The target was a KANL3/Tex30 alpha/beta hydrolase-like domain-containing protein from Actinomycetota, possibly just one domain of it. The site in question comprised helix, strand and loop residues.

Target sequence: MAEGLGAAGLVLVAYPLHAPGRPDKQRDEHFPAIEVPCLFVSGTRDTFGTPEELTAATASIAGPVTHVWVEGGRHELKGADEQVVAAARDWLGSLG

Starting nanobody: QVQLVESGGGLVQAGGSLRLSCGASGTSSSIHYMGWYRQASGKQRELVASITSSGRTNYADSVKGRFTISRDNAKNTVYLQMNSLKPEDTAVYYCKAAILYRYYPRFYWGQGTQVTVSS

A model of the two together, with the target as the first chain:
Amino acid sequence: MAEGLGAAGLVLVAYPLHAPGRPDKQRDEHFPAIEVPCLFVSGTRDTFGTPEELTAATASIAGPVTHVWVEGGRHELKGADEQVVAAARDWLGSLG
Amino acid sequence: QVQLVESGGGLVQAGGSLRLSCGASGTSSSIHYMGWYRQASGKQRELVASITSSGRTNYADSVKGRFTISRDNAKNTVYLQMNSLKPEDTAVYYCKAAILYRYYPRFYWGQGTQVTVSS
């Protein structure tokens, strides 16, 4: 998200869109300025941001957005390391 | 197939008002995000205002206090009330929607409506 990093894209794992129980205070005001491709990898049971909330929030990102969901996953994504790495690898390969 | 249709654009004098509408057709699914973007000749498309299904709004600094976004969930329609228009608001205005099909988000754009503000 920082200007001038020169990155080909951003990989955001379990992005903490909001604190649990506080969906009215979301961390997405900077999203419209993001022009690089983004991959969001999140659990479908993450109380820091539901699939519906993340879809709505990331729609404001100027660059391309890809979502990969870990079904049943919570914020910690316990046991999903291989899934997350595979998703990031495949997505990085699709940028090329 | 989902289609977004904009209306309400036109020619208006500086200081005037316009109300844009964007209706979504071809879906019974919930629309999680609707937003207005604009592109002036020779410039990049920029976010103007957005509203989520929960009612959260966002506005570009250049339009705060002058433009108001709202939605009618029953009609799958989003509105942009544009007051105190300035020549620099001249652009093609595009509607964007986001729909989540189970866990598969899709983004849709309208074809745009011209807004021209004369001095």

All structures and binding effects here came from calculation rather than experiment. Numbering is sequential, not an antibody scheme. Mutations were always in the nanobody, and the residues they touched belong to the target. Each round began from the baseline, the best design so far.

## Round 1

Arginine 56 went to isoleucine, lysine 96 to tyrosine and tyrosine 103 to proline. The starting nanobody had no reliable placement, so their contacts were unknown. The variant was predicted to bind more weakly. It too was unplaced, leaving no structural explanation.

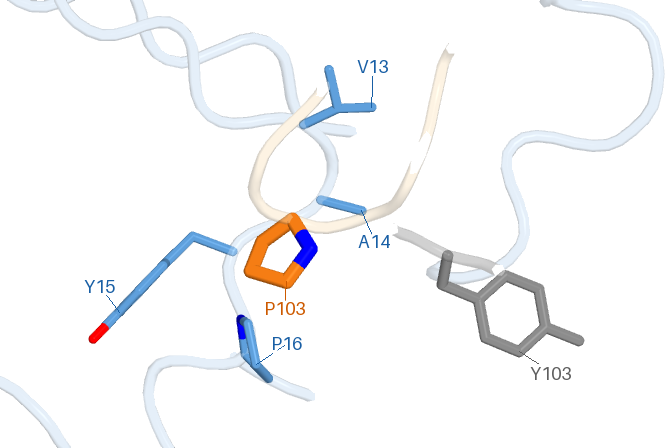
Tyrosine 103 to proline, with the old binder overlaid on the new pose: old side chain gray, new orange, and target Val13 to Pro16 blue. These views use one predicted model apiece and draw its polar contacts as dashes; the text follows the consensus of the predictions, so the two can differ.

## Round 2

Arginine 56 to tyrosine and tyrosine 103 to threonine, again without known contacts, were predicted to weaken binding. No dependable pose emerged to say why.

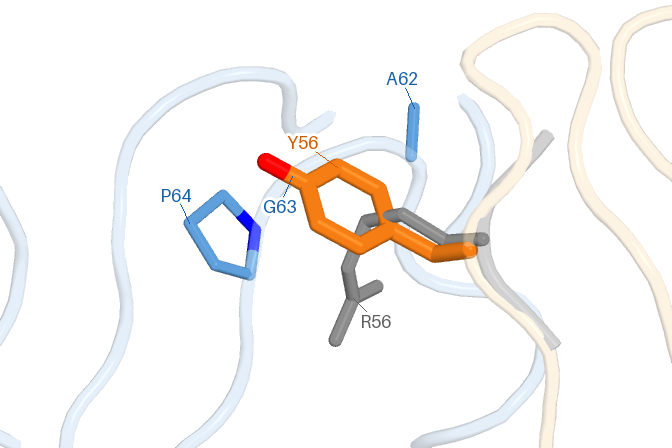
Arginine 56 to tyrosine near target Ala62, Gly63 and Pro64, old binder overlaid.

## Round 3

Threonine 52 went to valine in CDR2 and proline 105 to threonine in CDR3, neither having known partners. This design was predicted to bind far more tightly and became the baseline.

Val52 only grazed Ala56. Thr105, however, hydrogen-bonded to Thr55 and Trp69, packed against Thr55 and His67, and paired backbones with His67. Proline lacks an amide hydrogen and restricts the backbone, so replacing it probably let CDR3 lie along the target strand, though neither mutation was tested alone.

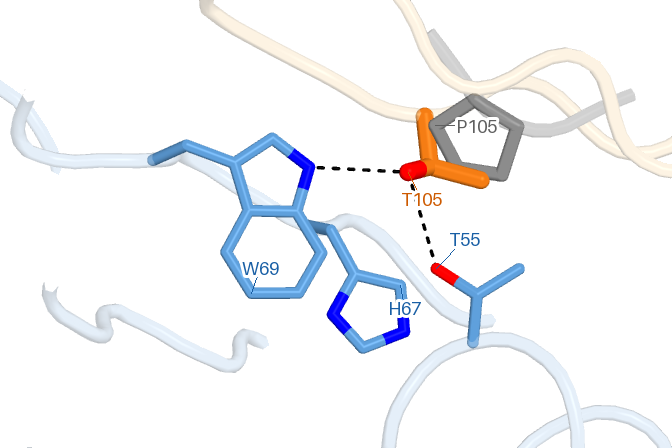
Proline 105 to threonine beside target Thr55, His67 and Trp69.

## Round 4

Tyrosine 33 went to valine, tyrosine 103 to arginine and phenylalanine 107 to methionine. CDR1's Tyr33 had covered Ala56 and Ala59, Tyr103 had paired backbones with Trp69, and Phe107 had rested on Ala59 and Val65. Predicted binding weakened greatly. Arg103 kept the pairing, Val33 met Thr55 and Ala56, and Met107 met Thr58 and Val65. Losing both rings from Ala59 may have been costly.

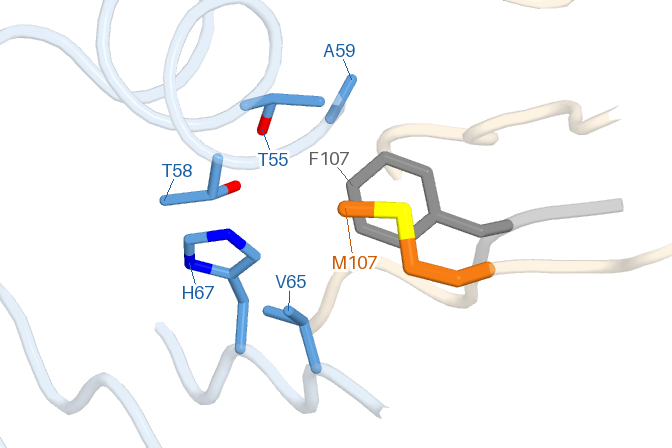
Phenylalanine 107 to methionine near target Thr58, Ala59 and Val65.

## Round 5

Tyrosine 101 became tryptophan, arginine 102 isoleucine and phenylalanine 107 tyrosine. The first two had brushed Trp69, while Phe107 sat against Ala59 and Val65. The variant was predicted to bind much more weakly. Its placement became uncertain; perhaps a hydroxyl suited that nonpolar patch poorly.

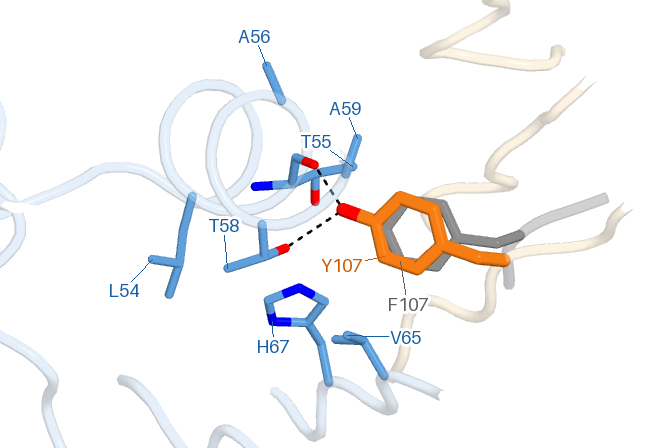
Phenylalanine 107 to tyrosine near target Thr55, Ala59 and Val65.

## Round 6

Histidine 32, which contacted Glu52 and Thr55, went to tyrosine. Over target Ala59, tyrosine 33 went to phenylalanine and phenylalanine 107 to glutamine. Together they were predicted to weaken binding sharply. Phe33 preserved its packing, but Tyr32 lost a hydrogen bond to Glu52's backbone and polar Gln107 made only glancing contact, both plausible costs.

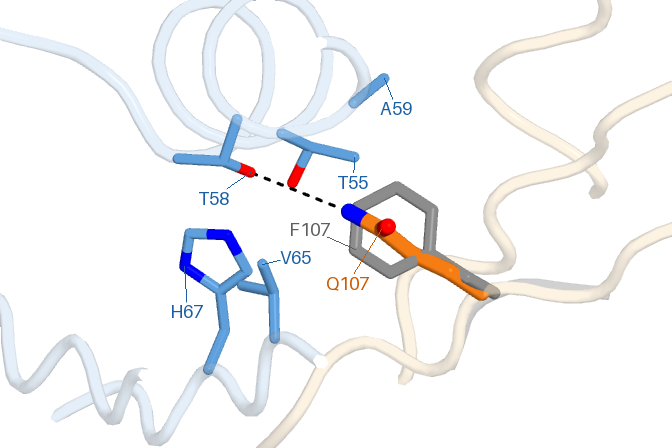
Phenylalanine 107 to glutamine near target Thr58, Ala59 and Val65.

## Round 7

Tyrosine 33 went to methionine, tyrosine 104 to isoleucine and threonine 105 to tyrosine. Tyr33 had covered the helix alanines, and Tyr104 had skimmed His67 and Trp69, where Thr105 bonded. Much weaker binding was predicted. No convincing pose remained, possibly because tyrosine could not fit threonine's place.

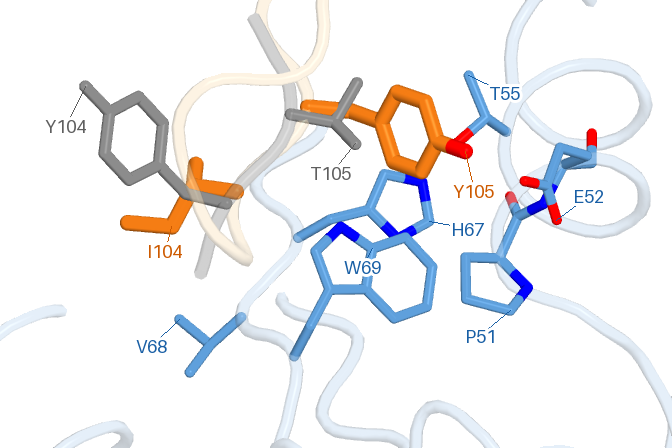
Threonine 105 to tyrosine and tyrosine 104 to isoleucine, overlaid on the earlier pose near target His67 and Trp69.

## Round 8

Valine 52, which grazed Ala56, returned to threonine. Tyrosine 103, paired with Trp69, went to threonine, and tyrosine 104, loosely against the strand, to isoleucine. Predicted to bind more tightly, this became the baseline.

Thr52 and the nanobody's Ser54 now hydrogen-bonded to target Glu52, whose carboxylate suits hydroxyl donors, although the nanobody's His32 let go of it. Thr103 kept the backbone bond, Ile104 skimmed the strand, and Phe107 added packing against target Thr58. These gains probably outweighed the losses.

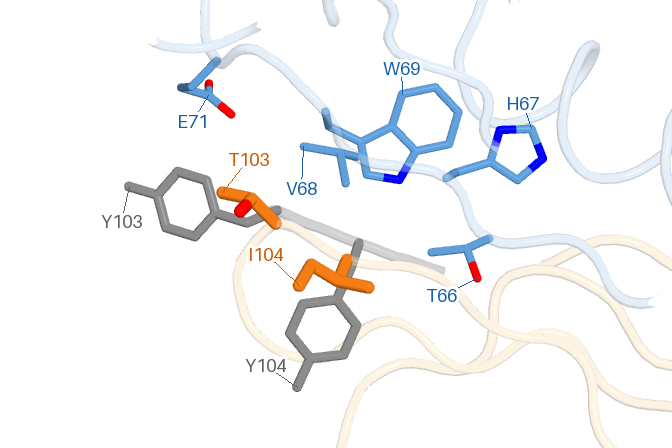
Tyrosine 103 to threonine and tyrosine 104 to isoleucine along target Thr66 to Trp69.

## Round 9

Serine 53 became proline, threonine 105 tyrosine and phenylalanine 107 histidine. Respectively, they had grazed Glu52, bonded to His67 and Trp69, and packed between helix and strand. The set was predicted to weaken binding greatly. The pose became unreliable, perhaps from disturbing two CDR3 anchors together.

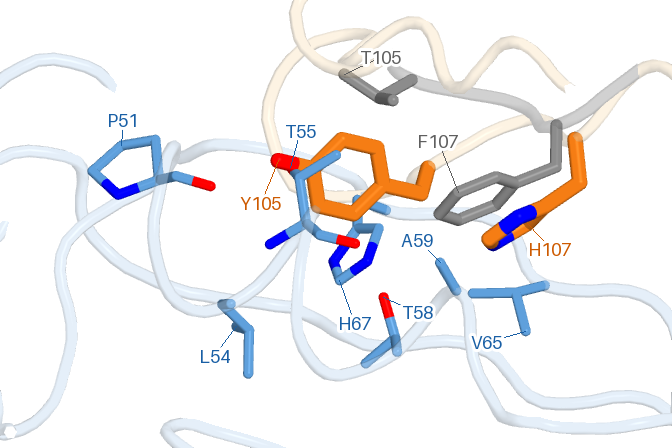
Threonine 105 to tyrosine and phenylalanine 107 to histidine, overlaid on the earlier pose near target Thr55, Val65 and His67.

## Round 10

Threonine 52, bonded to Glu52, went to serine, while at those same anchors threonine 105 went to tyrosine and phenylalanine 107 to methionine. This variant was predicted to bind far more weakly. Again a Tyr105 design could not be placed, suggesting crowding without proving it.

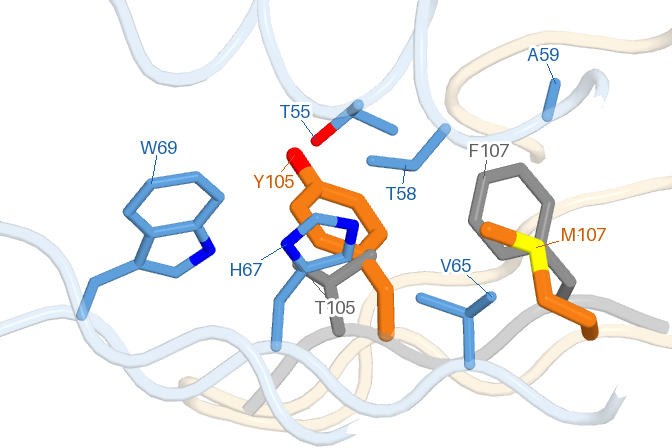
Threonine 105 to tyrosine and phenylalanine 107 to methionine near target Val65, His67 and Trp69.

## Round 11

Threonine 52 went to alanine, threonine 103 to serine and threonine 105 to asparagine. Between them they had bonded to Glu52, His67 and Trp69. Predicted binding was much weaker. Both backbone pairings survived and Asn105 bonded to Thr55, but hydrogen bonds from position 52 to Glu52, 105 to Trp69 and nanobody Tyr37 to Ala59 disappeared, which likely mattered.

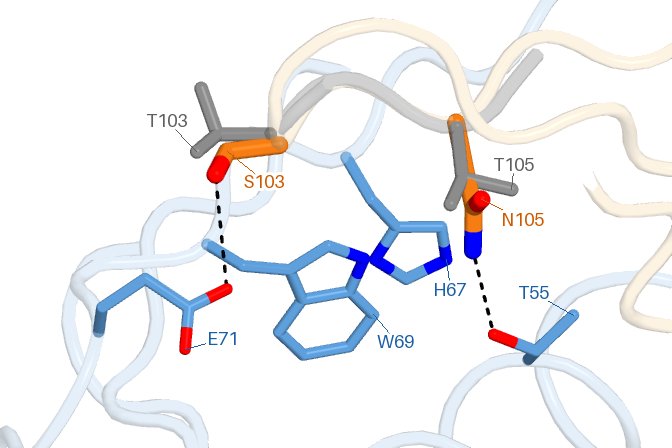
Threonine 105 to asparagine and threonine 103 to serine near target Thr55, His67 and Trp69.

## Round 12

Threonine 52 became asparagine, arginine 56 tyrosine and alanine 98 asparagine. Thr52 had held Glu52, Arg56 had brushed it, and Ala98 had just reached Thr55. The mutations were predicted to weaken binding severely. Without a trustworthy pose, the cause stayed open.

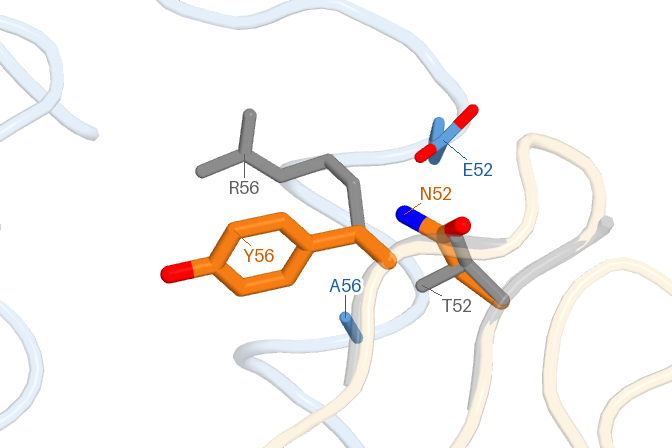
Threonine 52 to asparagine and arginine 56 to tyrosine, overlaid on the earlier pose near target Glu52 and Ala56.

## Round 13

Tyrosine 33, on Ala56 and Ala59, went to lysine, and serine 53, beside Glu52, to proline. The pair was predicted to weaken binding greatly. Placement was uncertain; a charge may suit those alanines poorly, or proline may have distorted CDR2.

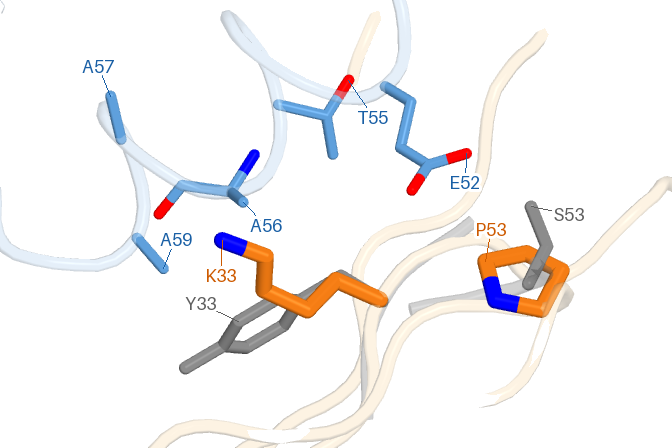
Tyrosine 33 to lysine and serine 53 to proline, overlaid on the earlier pose near target Glu52, Ala56 and Ala59.

## Round 14

Serine 54 and threonine 103, bonded to Glu52 and Trp69 respectively, both went to tyrosine, and phenylalanine 107, between helix and strand, to glycine. Far weaker binding was predicted. The pose was unresolved, plausibly because glycine left nothing to pack there.

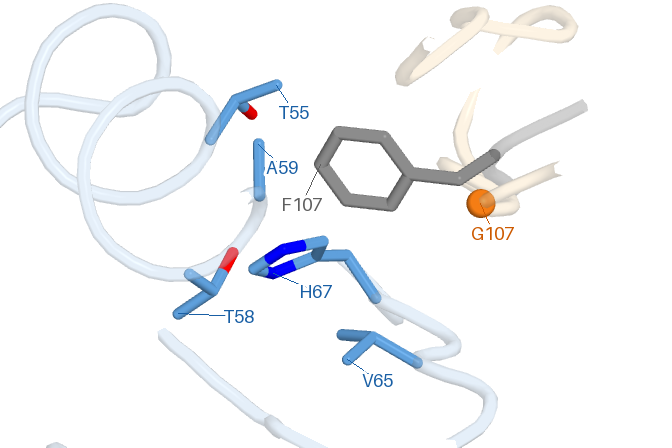
Phenylalanine 107 to glycine near target Thr58, Ala59 and Val65.

## Round 15

Threonine 103, paired with Trp69, went to tyrosine, and isoleucine 104, lightly against the strand, to histidine. The design was predicted to bind much more weakly. Yet the backbone bond persisted and His104 still skimmed the strand, so the contacts did not explain it.

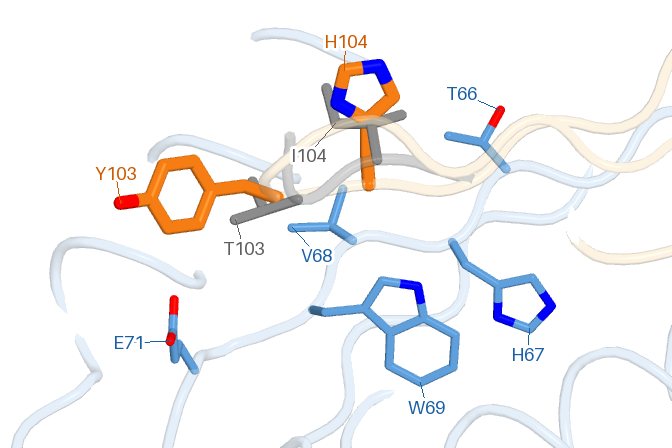
Threonine 103 to tyrosine and isoleucine 104 to histidine along target Thr66 to Trp69.

## Round 16

Leucine 100 became lysine, threonine 103 histidine and threonine 105 valine. Leu100 had grazed Trp69, and both threonines had bonded to it. Predicted binding weakened sharply, and no credible pose remained. Valine matches threonine's shape without its hydroxyl, hinting that this group mattered, though the other mutations could be responsible.

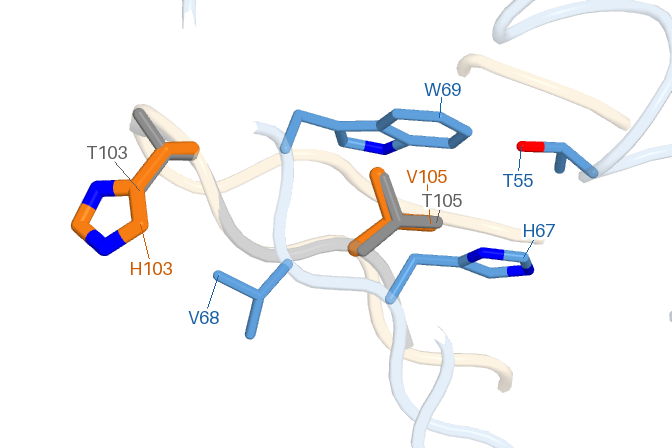
Threonine 105 to valine and threonine 103 to histidine near target Thr55, His67 and Trp69.

## Round 17

Serine 54 went to tyrosine, isoleucine 104 to methionine and arginine 106 to threonine. Ser54 had bonded to Glu52, while the others brushed the strand. The variant was predicted to bind far more weakly. It could not be placed reliably, perhaps because tyrosine was too long to replace serine's bond.

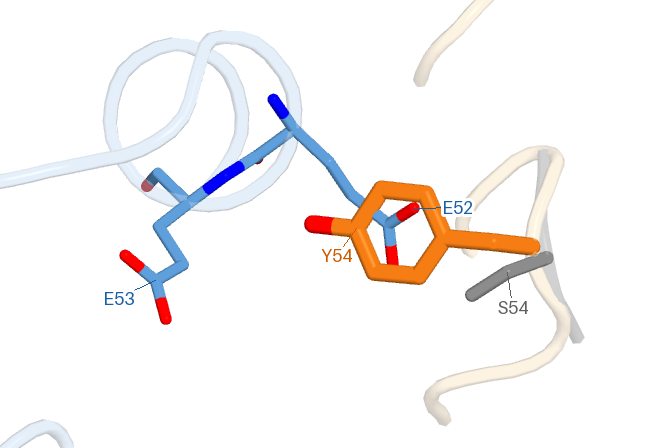
Serine 54 to tyrosine, overlaid on the earlier pose near target Glu52 and Glu53.

## Round 18

Threonine 52, on Glu52, went to lysine; along the target strand, threonine 103 went to serine and isoleucine 104 to valine. This was predicted to weaken binding greatly. The nanobody shifted, with Lys52 forming a salt bridge to Asp28 and a hydrogen bond to Gln26. Those apparently could not repay losing both backbone pairings and the bonds to Glu52.

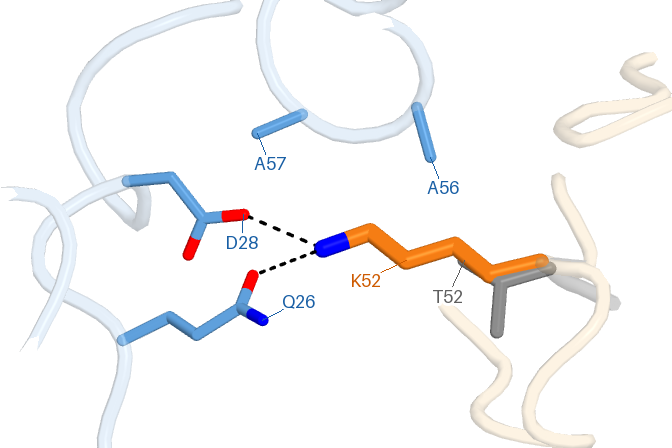
Threonine 52 to lysine near target Gln26, Asp28 and Ala56, old binder overlaid.

## Round 19

Histidine 32 went to threonine, tyrosine 101 to arginine and arginine 106 to asparagine. The first two had lacked steady contacts, and Arg106 had grazed Val65 and Thr66. The design was predicted to bind more tightly and was kept.

Asn106 hydrogen-bonded to Thr66, Thr32 brushed Thr55, and Arg101 found no lasting partner. Thr105 lost its packing against His67 but stayed paired with it. The short amide's added bond to the strand may explain the gain, though it was not isolated.

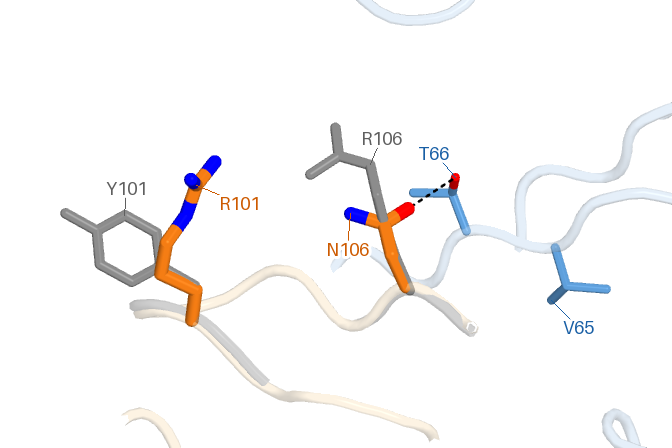
Arginine 106 to asparagine and tyrosine 101 to arginine, with target Val65 and Thr66.

## What the target favored

Round 19 gave the best design, predicted to bind far more tightly than the start, with a confidently modelled interface. It carried Thr105 from round 3, Thr103 and Ile104 from round 8, and Thr32, Arg101 and Asn106 from round 19. Position 52 had reverted to threonine.

Final nanobody: QVQLVESGGGLVQAGGSLRLSCGASGTSSSITYMGWYRQASGKQRELVASITSSGRTNYADSVKGRFTISRDNAKNTVYLQMNSLKPEDTAVYYCKAAILRRTITNFYWGQGTQVTVSS

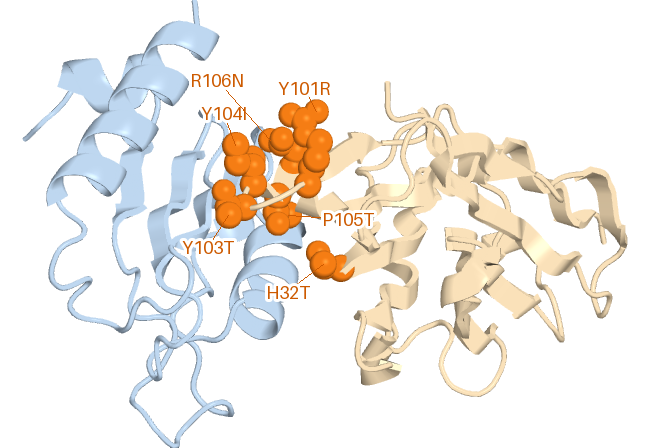
The final complex, target pale blue and nanobody pale orange, with side chains differing from the start as orange spheres.

The predictions favored a CDR3 running along the target strand, with Thr103 and Thr105 pairing backbones with target Trp69 and His67, and Asn106 bonding to target Thr66. They favored aromatic cover for the small side chains nearby: Tyr33 over target Ala56 and Ala59, and Phe107 against target Thr55, Thr58, Ala59 and Val65. Small hydroxyl residues at nanobody positions 52 and 54 held target Glu52, while Lys96 bonded to target Ala59's backbone.

Designs fared poorly with proline at 53, tyrosine at 54, or any replacement of Tyr33, Thr105 or Phe107. Since mutations always came in groups, these are patterns to avoid rather than proven individual effects.